# Substitutions in a minibinder against a PKD domain-containing protein

The binder covers an exposed β-strand and the adjoining loop of a PKD domain-containing protein from the bacterial division WOR-3. This surface mixes hydrophobic side chains with acidic ones.

Target sequence: MSIRRAWRAGVLVLLGACEMAGPLGGENHRPWSPAVSGPSAALVGERLEFSVVVFDPDGDRVRVFVAWGDGDTSDYGEFVFSGAEVIFEHSYREPGTFSISARCHDLEPKFSDWSRPRAVSVTRP

Starting 64-residue minibinder: SLRELPGRYDVRLFRKDGTEYRLDDYLVYLDLDNPDVFYIRPPGLKNISIRITAEKYTAIITKR

In silico complex, binder last:
């Protein structure tokens, strides 16, 4: 779907394709493990972006936590809606191969499993 | 490249099924290279943002 955007008086309207989603069950269930994507190779000091998509089968709000594999972790994001794509920025200070995992939880809290680890190979420029 | 809109915004997102999400008190960044995408960031969280696409959402962005 092609859309014209209107920018006026601090109001923006974007129109786009919408995904269909409904309740997955009658009971509150754990959020699903987040889907993590991003670069698999990087340079020391390079600012990287990782995309983390979250999903809760009950449509509950969740927040995400990322373990970078270098001994550092992200801050928790705000509680966001199911289906949100959350962008985390990180840079590695040493060369190596690091394993990145993410996890989310709902307000109760119920925790997802950790995401499947993703490797990032970091080299010096 | 991204352009930060001055000020704080309230964002209403609508999916095709009519579901509405309200995201209040955010910084908004326009993607000058991709007009169908923008990003919002809670104030005080430097390295975390939410990517919003016109493919998935209609958005109304109102300056606070």
């Amino acid at each position: 779907m092609s859309i014209r955007r209107a920018w006026r008086a601090g109001v923006l309207v974007l129109l786009g394709a919408c995904e269909m989603a409904g309740p997955l069950g009658g009971e509150n269930h754990r959020p699903w493990s987040p889907a993590v994507s991003g670069p698999s190779a990087a340079l020391v000091g390079e600012r990287l972006e990782f995309s983390v998509v979250v999903f809760d089968p009950d449509g509950d709000r969740v927040r995400v936590f990322v373990a970078w594999g270098d001994g550092d972790t992200s801050d928790y994001g705000e509680f966001v809606f199911s289906g949100a794509e959350v962008i985390f920025e990180h840079s590695y200070r040493e060369p190596g191969t690091f394993s990145i995992s993410a996890r989310c939880h709902d307000l109760e809290p119920k925790f997802s499993d950790w995401s499947r680890p993703r490797a990032v190979s970091v080299t010096r420029p | 490249s991204l352009r930060e809109l001055p000020g704080r915004y309230d964002v209403r997102l609508f999916r095709k099924d009519g579901t509405e999400y309200r995201l209040d008190d955010y910084l908004v960044y326009l993607d000058l290279d991709n007009p169908d995408v923008f990003y919002i960031r809670p104030p005080g969280l430097k390295n975390i943002s939410i990517r919003i696409t016109a493919e998935k959402y209609t958005a109304i962005i109102t300056k606070r």

Binder residues 47 to 51, mostly in its fifth strand, pair through backbone hydrogen bonds with target E85, I87 and E89. Binder L13, Y21, L23 and Y57 gather around F81 in the target loop. All structures and binding outcomes described here come from computational prediction, and none is measured. Each mutant is compared with the parent, the best design at that point.

## 1. A54->K

Binder A54 lies in a loop and has no stable contact with the target. With A54->K, predicted affinity increases, and this mutant becomes the parent. The lysine forms no stable contact either. The binder shifts on the target, but the contacts do not explain the gain.

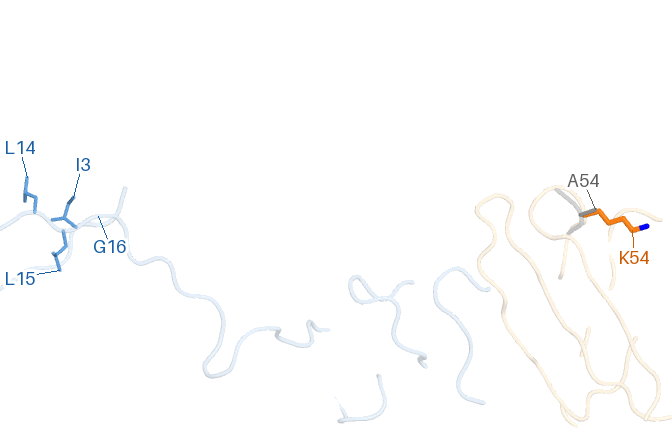
A54->K, with the old side chain gray, the new one orange, and target I3, L14, L15 and G16 blue. Throughout, dashed lines are the polar contacts of just the one model drawn; a bond that most other predictions lack is treated as absent in the text.

## 2. Y57->W

Binder loop residue Y57 rests against target F81. According to the prediction, the Y57->W mutant binds worse than the parent, which is kept. Tryptophan still touches F81, but the binder moves, perhaps to accommodate the larger ring system.

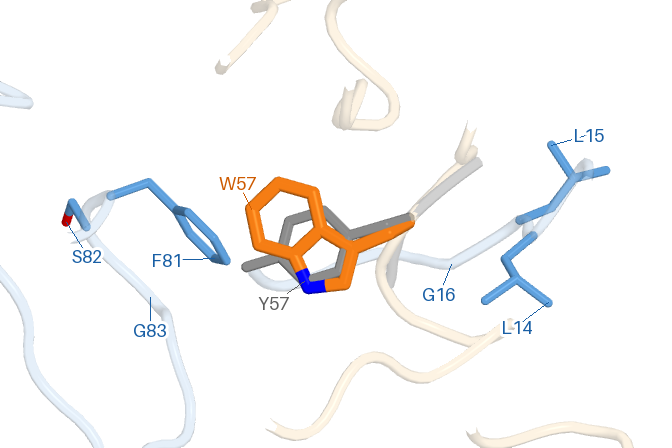
Y57->W near target F81, S82 and G83, with the parent superposed on the new pose.

## 3. L45->F

L45, in a binder loop, lies against target G77. Should L45->F be adopted, the target is expected to be held more weakly, so leucine stays. Phenylalanine reaches target E78 as well as G77. As the binder repositions, its I50 meets target F81 and its I48 loses G77, suggesting that the added contacts come at the expense of the original fit.

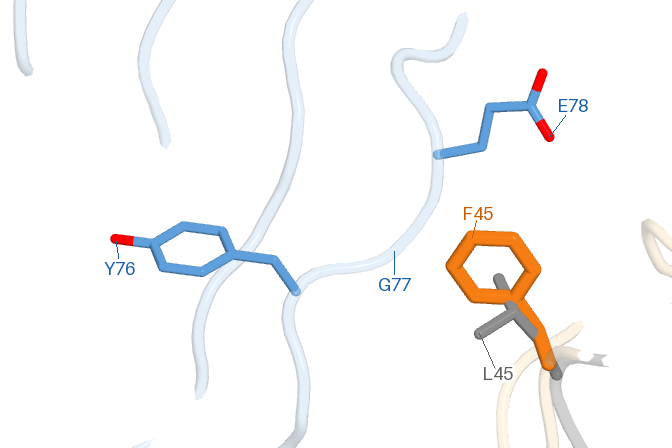
L45->F beside target Y76, G77 and E78, with the parent superposed on the new pose.

## 4. L13->F

L13, on the binder's second strand, belongs to the cluster around target F81. With L13->F, computed affinity is greatly diminished, and the parent stands. The mutant cannot be placed reliably on the target, so its contacts are unknown. A rigid aromatic ring may crowd the space that F81 occupies.

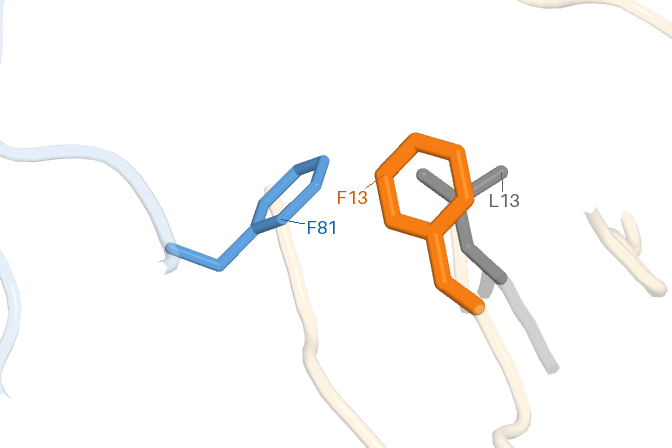
L13->F and target F81, with the mutant overlaid on the parent's pose.

## 5. I50->S

I50, on the binder's pairing strand, makes hydrophobic contact with target V80. The prediction classifies I50->S as strongly affinity-reducing, and it is discarded. No dependable bound arrangement emerges. Small, polar serine probably cannot cover the valine as isoleucine does, and it may also weaken the strand.

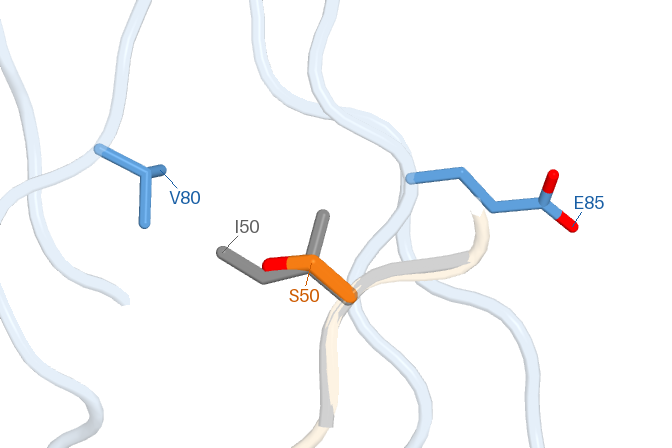
I50->S overlaid on the parent's pose, with target V80 and E85.

## 6. S49->G

Binder S49 sits in the same strand, where its backbone hydrogen-bonds to that of target I87. Adding S49->G is predicted to make binding far weaker, so serine is retained. The mutant's position on the target is uncertain. Glycine has the backbone groups needed for pairing, but its flexibility likely makes an extended strand more costly to hold.

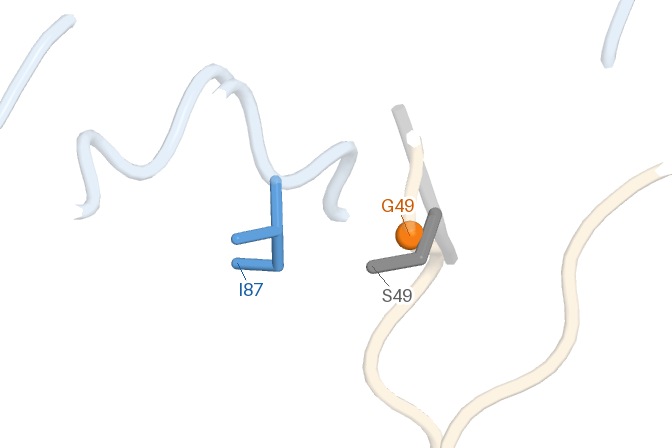
S49->G overlaid on the parent's pose, with target I87.

## 7. N47->Y

Binder N47, in the loop just before the pairing strand, touches target E89 and shares a backbone hydrogen bond with it. With N47->Y, modelled affinity decreases, and the parent is unchanged. Tyrosine preserves both interactions while the binder shifts, so these contacts leave the loss unexplained.

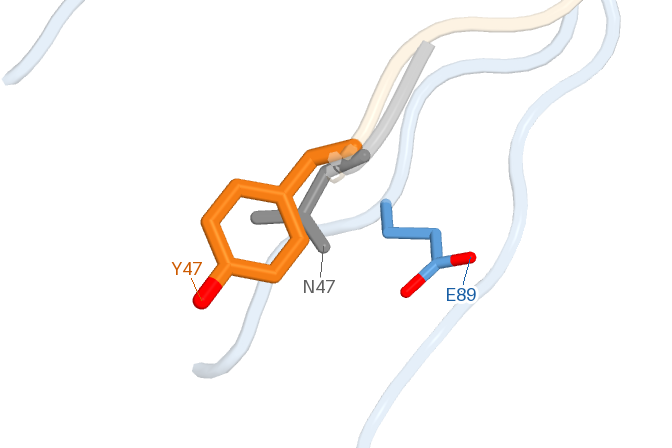
N47->Y beside target E89, with the parent superposed on the new pose.

## 8. P42->K

Binder loop residue P42 contacts target E78. According to the prediction, the P42->K mutant binds better than the parent, and A54->K/P42->K is carried forward. Lysine also lies against E78, in an altered pose and with no salt bridge evident. A positive charge near this acidic loop could help, as could release of proline's backbone constraint.

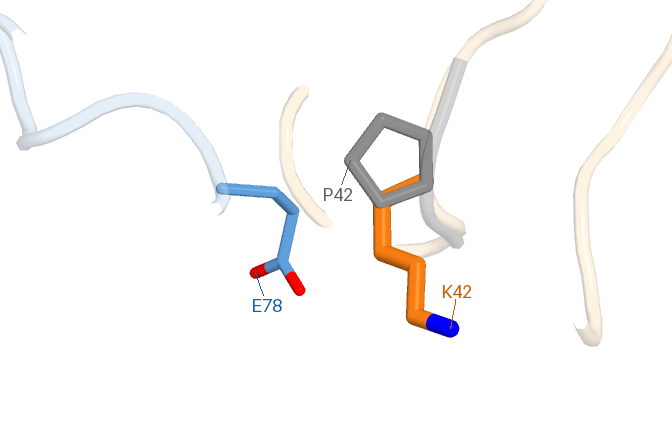
P42->K beside target E78, with the previous parent superposed on the new pose.

## 9. K54->A

This substitution restores the original alanine in the binder loop, where K54 has no persistent target contact. Should K54->A be adopted, the target is predicted to be held about as tightly, and the parent keeps lysine. The pose changes, and alanine again finds no lasting partner. The earlier benefit of lysine is thus not evident once K42 is present, which argues against an essential role.

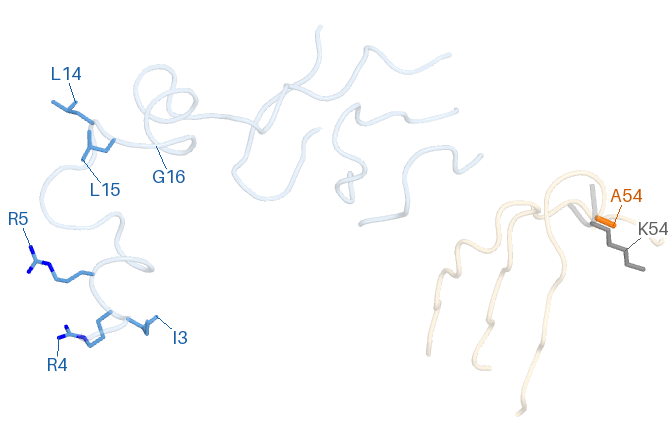
K54->A, with target I3 to R5 and L14 to G16.

## 10. S49->A

Alanine removes the hydroxyl of binder S49, the strand residue paired with target I87. With S49->A, predicted affinity is diminished, though less severely than with glycine, and serine stays. The backbone hydrogen bond survives a shift of the binder. The order of serine, alanine and then glycine matches their usual β-strand preferences, although the hydroxyl may also contribute directly.

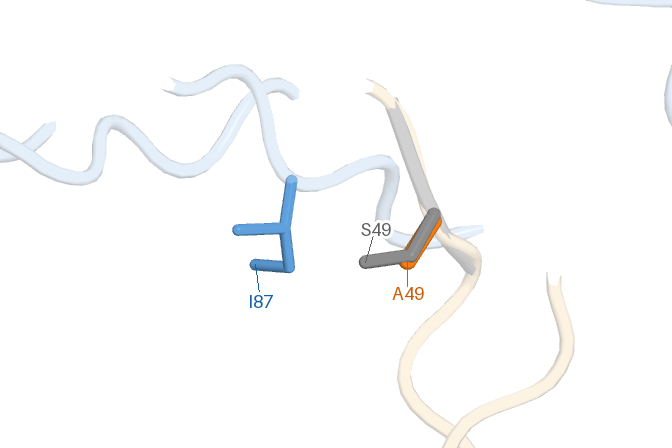
S49->A, with target I87.

## 11. Y9->W

Y9, on the binder's second strand, does not consistently touch the target. Y9->W is classified as roughly affinity-neutral in the prediction and is not carried forward. Tryptophan reaches target A9 and G10, near the N-terminus, but this packing outside the main site apparently adds little.

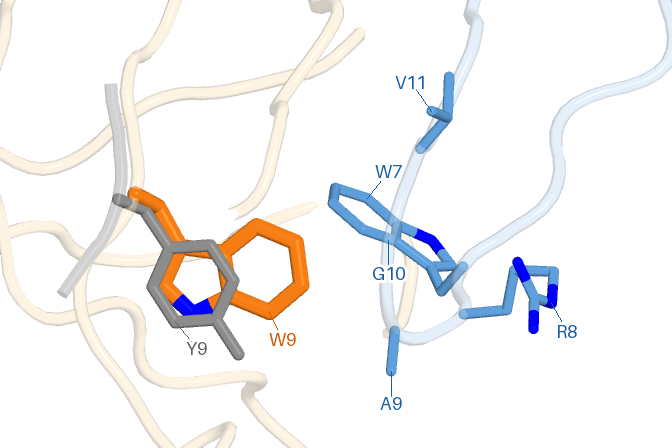
Y9->W, with target W7 to V11.

## 12. K42->N

Binder K42 lies against target E78, and asparagine removes its charge. Adding K42->N is expected to make little difference to binding, so lysine remains. Asparagine touches E78 and hydrogen-bonds to it. Binder Y26 also gains a hydrogen bond to E78, while binder I50 loses contact with target V80, and these changes may offset one another. Positive charge appears dispensable here, so the earlier gain may owe more to replacing proline.

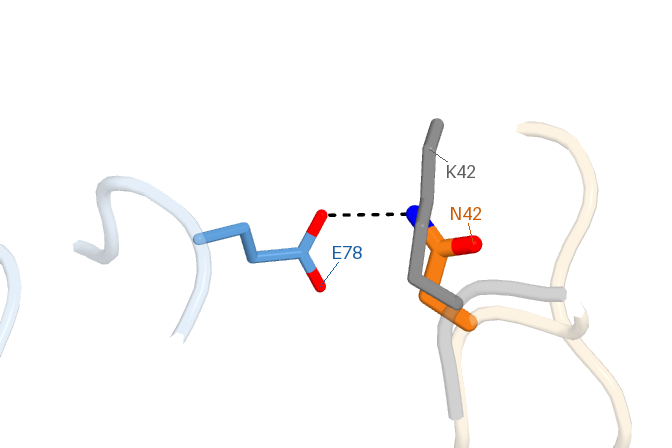
K42->N, with target E78.

## 13. L5->F

L5, in a loop near the binder's N-terminus, has no stable target contact. With L5->F, computed affinity stays about level, and the parent is kept. Although the binder moves, phenylalanine gains no regular partner, consistent with a peripheral position.

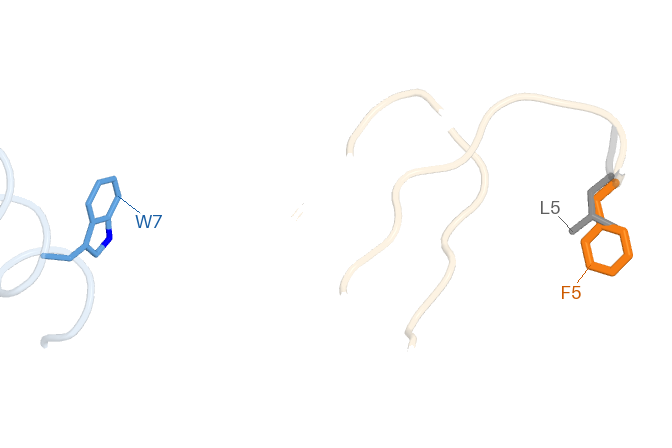
L5->F, with target W7.

## 14. R15->A

R15 sits on the binder's second strand, two residues from L13, without a lasting target contact. According to the prediction, the R15->A mutant binds better than the parent and replaces it. Alanine makes no lasting contact either, so the reason is unclear. Removing a long, charged side chain may act indirectly, through the accompanying change in pose.

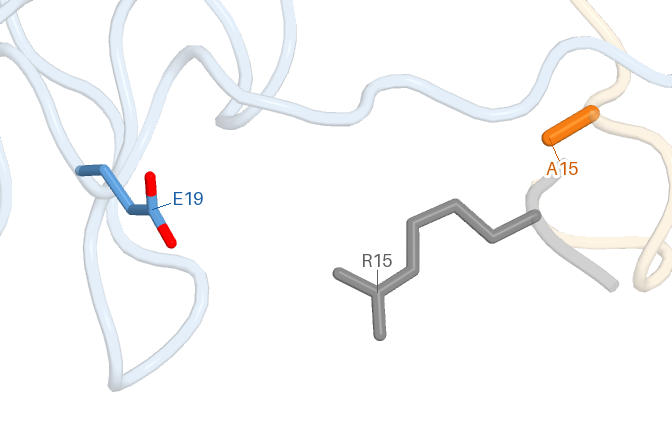
R15->A, with target E19.

## 15. I50->H

Histidine places a polar ring at binder strand position 50, where isoleucine meets target V80. Should I50->H be adopted, the target is predicted to be held far more weakly, so isoleucine stays. As with serine, no reliable complex emerges. That both a small and a bulky polar residue fare so poorly suggests a need for hydrophobic, strand-favoring character.

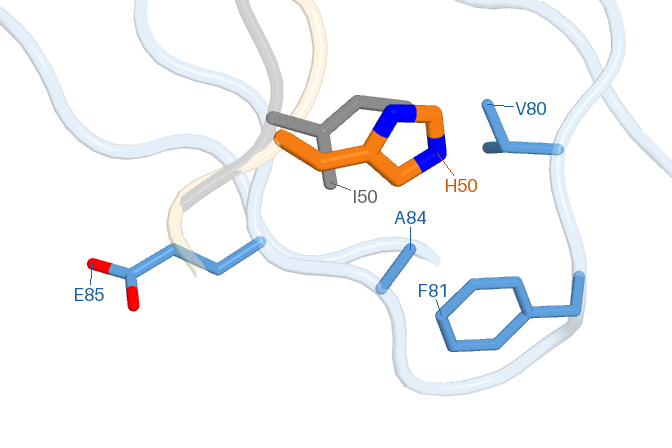
I50->H overlaid on the parent's pose, with target V80, F81, A84 and E85.

## 16. I48->W

Binder I48, on the pairing strand, contacts target D75, G77 and F88. With I48->W, predicted affinity is approximately retained, and the parent stands. In a shifted pose, tryptophan keeps G77 and F88, loses D75, and reaches target E78, V80 and V86. Binder R41 also forms a salt bridge with target E89. The site seems to accommodate a larger hydrophobic residue, though the rearrangement may cancel any benefit.

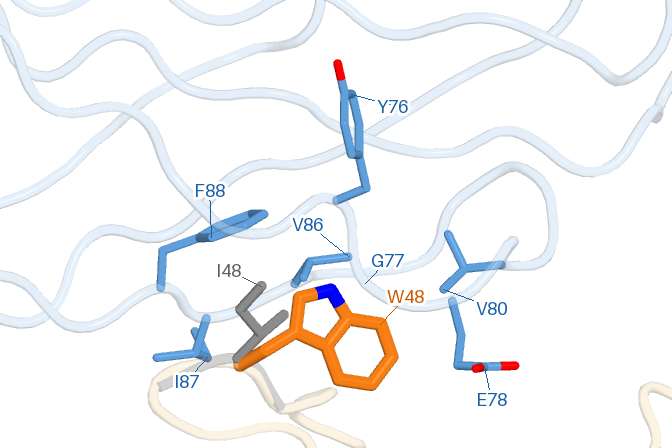
I48->W, with target Y76 to E78, V80 and V86 to F88.

## The resulting design and what the target favors

The best design carries R15->A/P42->K/A54->K and is predicted to bind far better than the starting minibinder.

Final sequence: SLRELPGRYDVRLFAKDGTEYRLDDYLVYLDLDNPDVFYIRKPGLKNISIRITKEKYTAIITKR

Its interface is modelled with confidence and preserves the starting contacts. It adds a backbone hydrogen bond from binder R22 to target R61 and a hydrogen bond from binder N47 to target R47, neither attributable to a particular substitution.

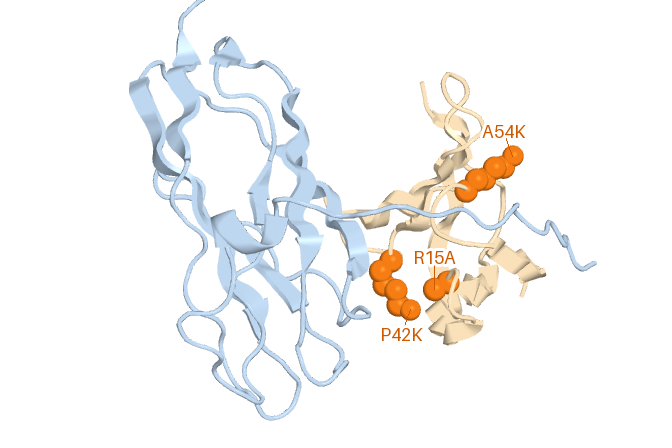
The final complex, with the target pale blue, the binder pale orange, and the side chains of R15->A/P42->K/A54->K as orange spheres.

The predictions favor a binder that pairs a strand with target E85 to E89 and surrounds target F81 with closely fitted hydrophobic side chains. Gains arise outside this core: lysine or asparagine in place of proline at binder position 42, alanine at 15 and, less consistently, lysine at 54. Binder Y21 and L23 against target F81, Y39 against target I87, and the salt bridge from R51 to target E85 are present in both the starting and final designs, but are untested.

Within the core, the predictions favor hydrophobic isoleucine at binder position 50, serine at 49, and a sizeable hydrophobic residue, isoleucine or tryptophan, at 48. They prefer leucine at 13 and 45, asparagine at 47 and tyrosine at 57 to the larger aromatic residues tried, and extra contacts alone do not ensure a gain. Above all, they disfavor phenylalanine at 13, glycine at 49 and polar side chains at 50.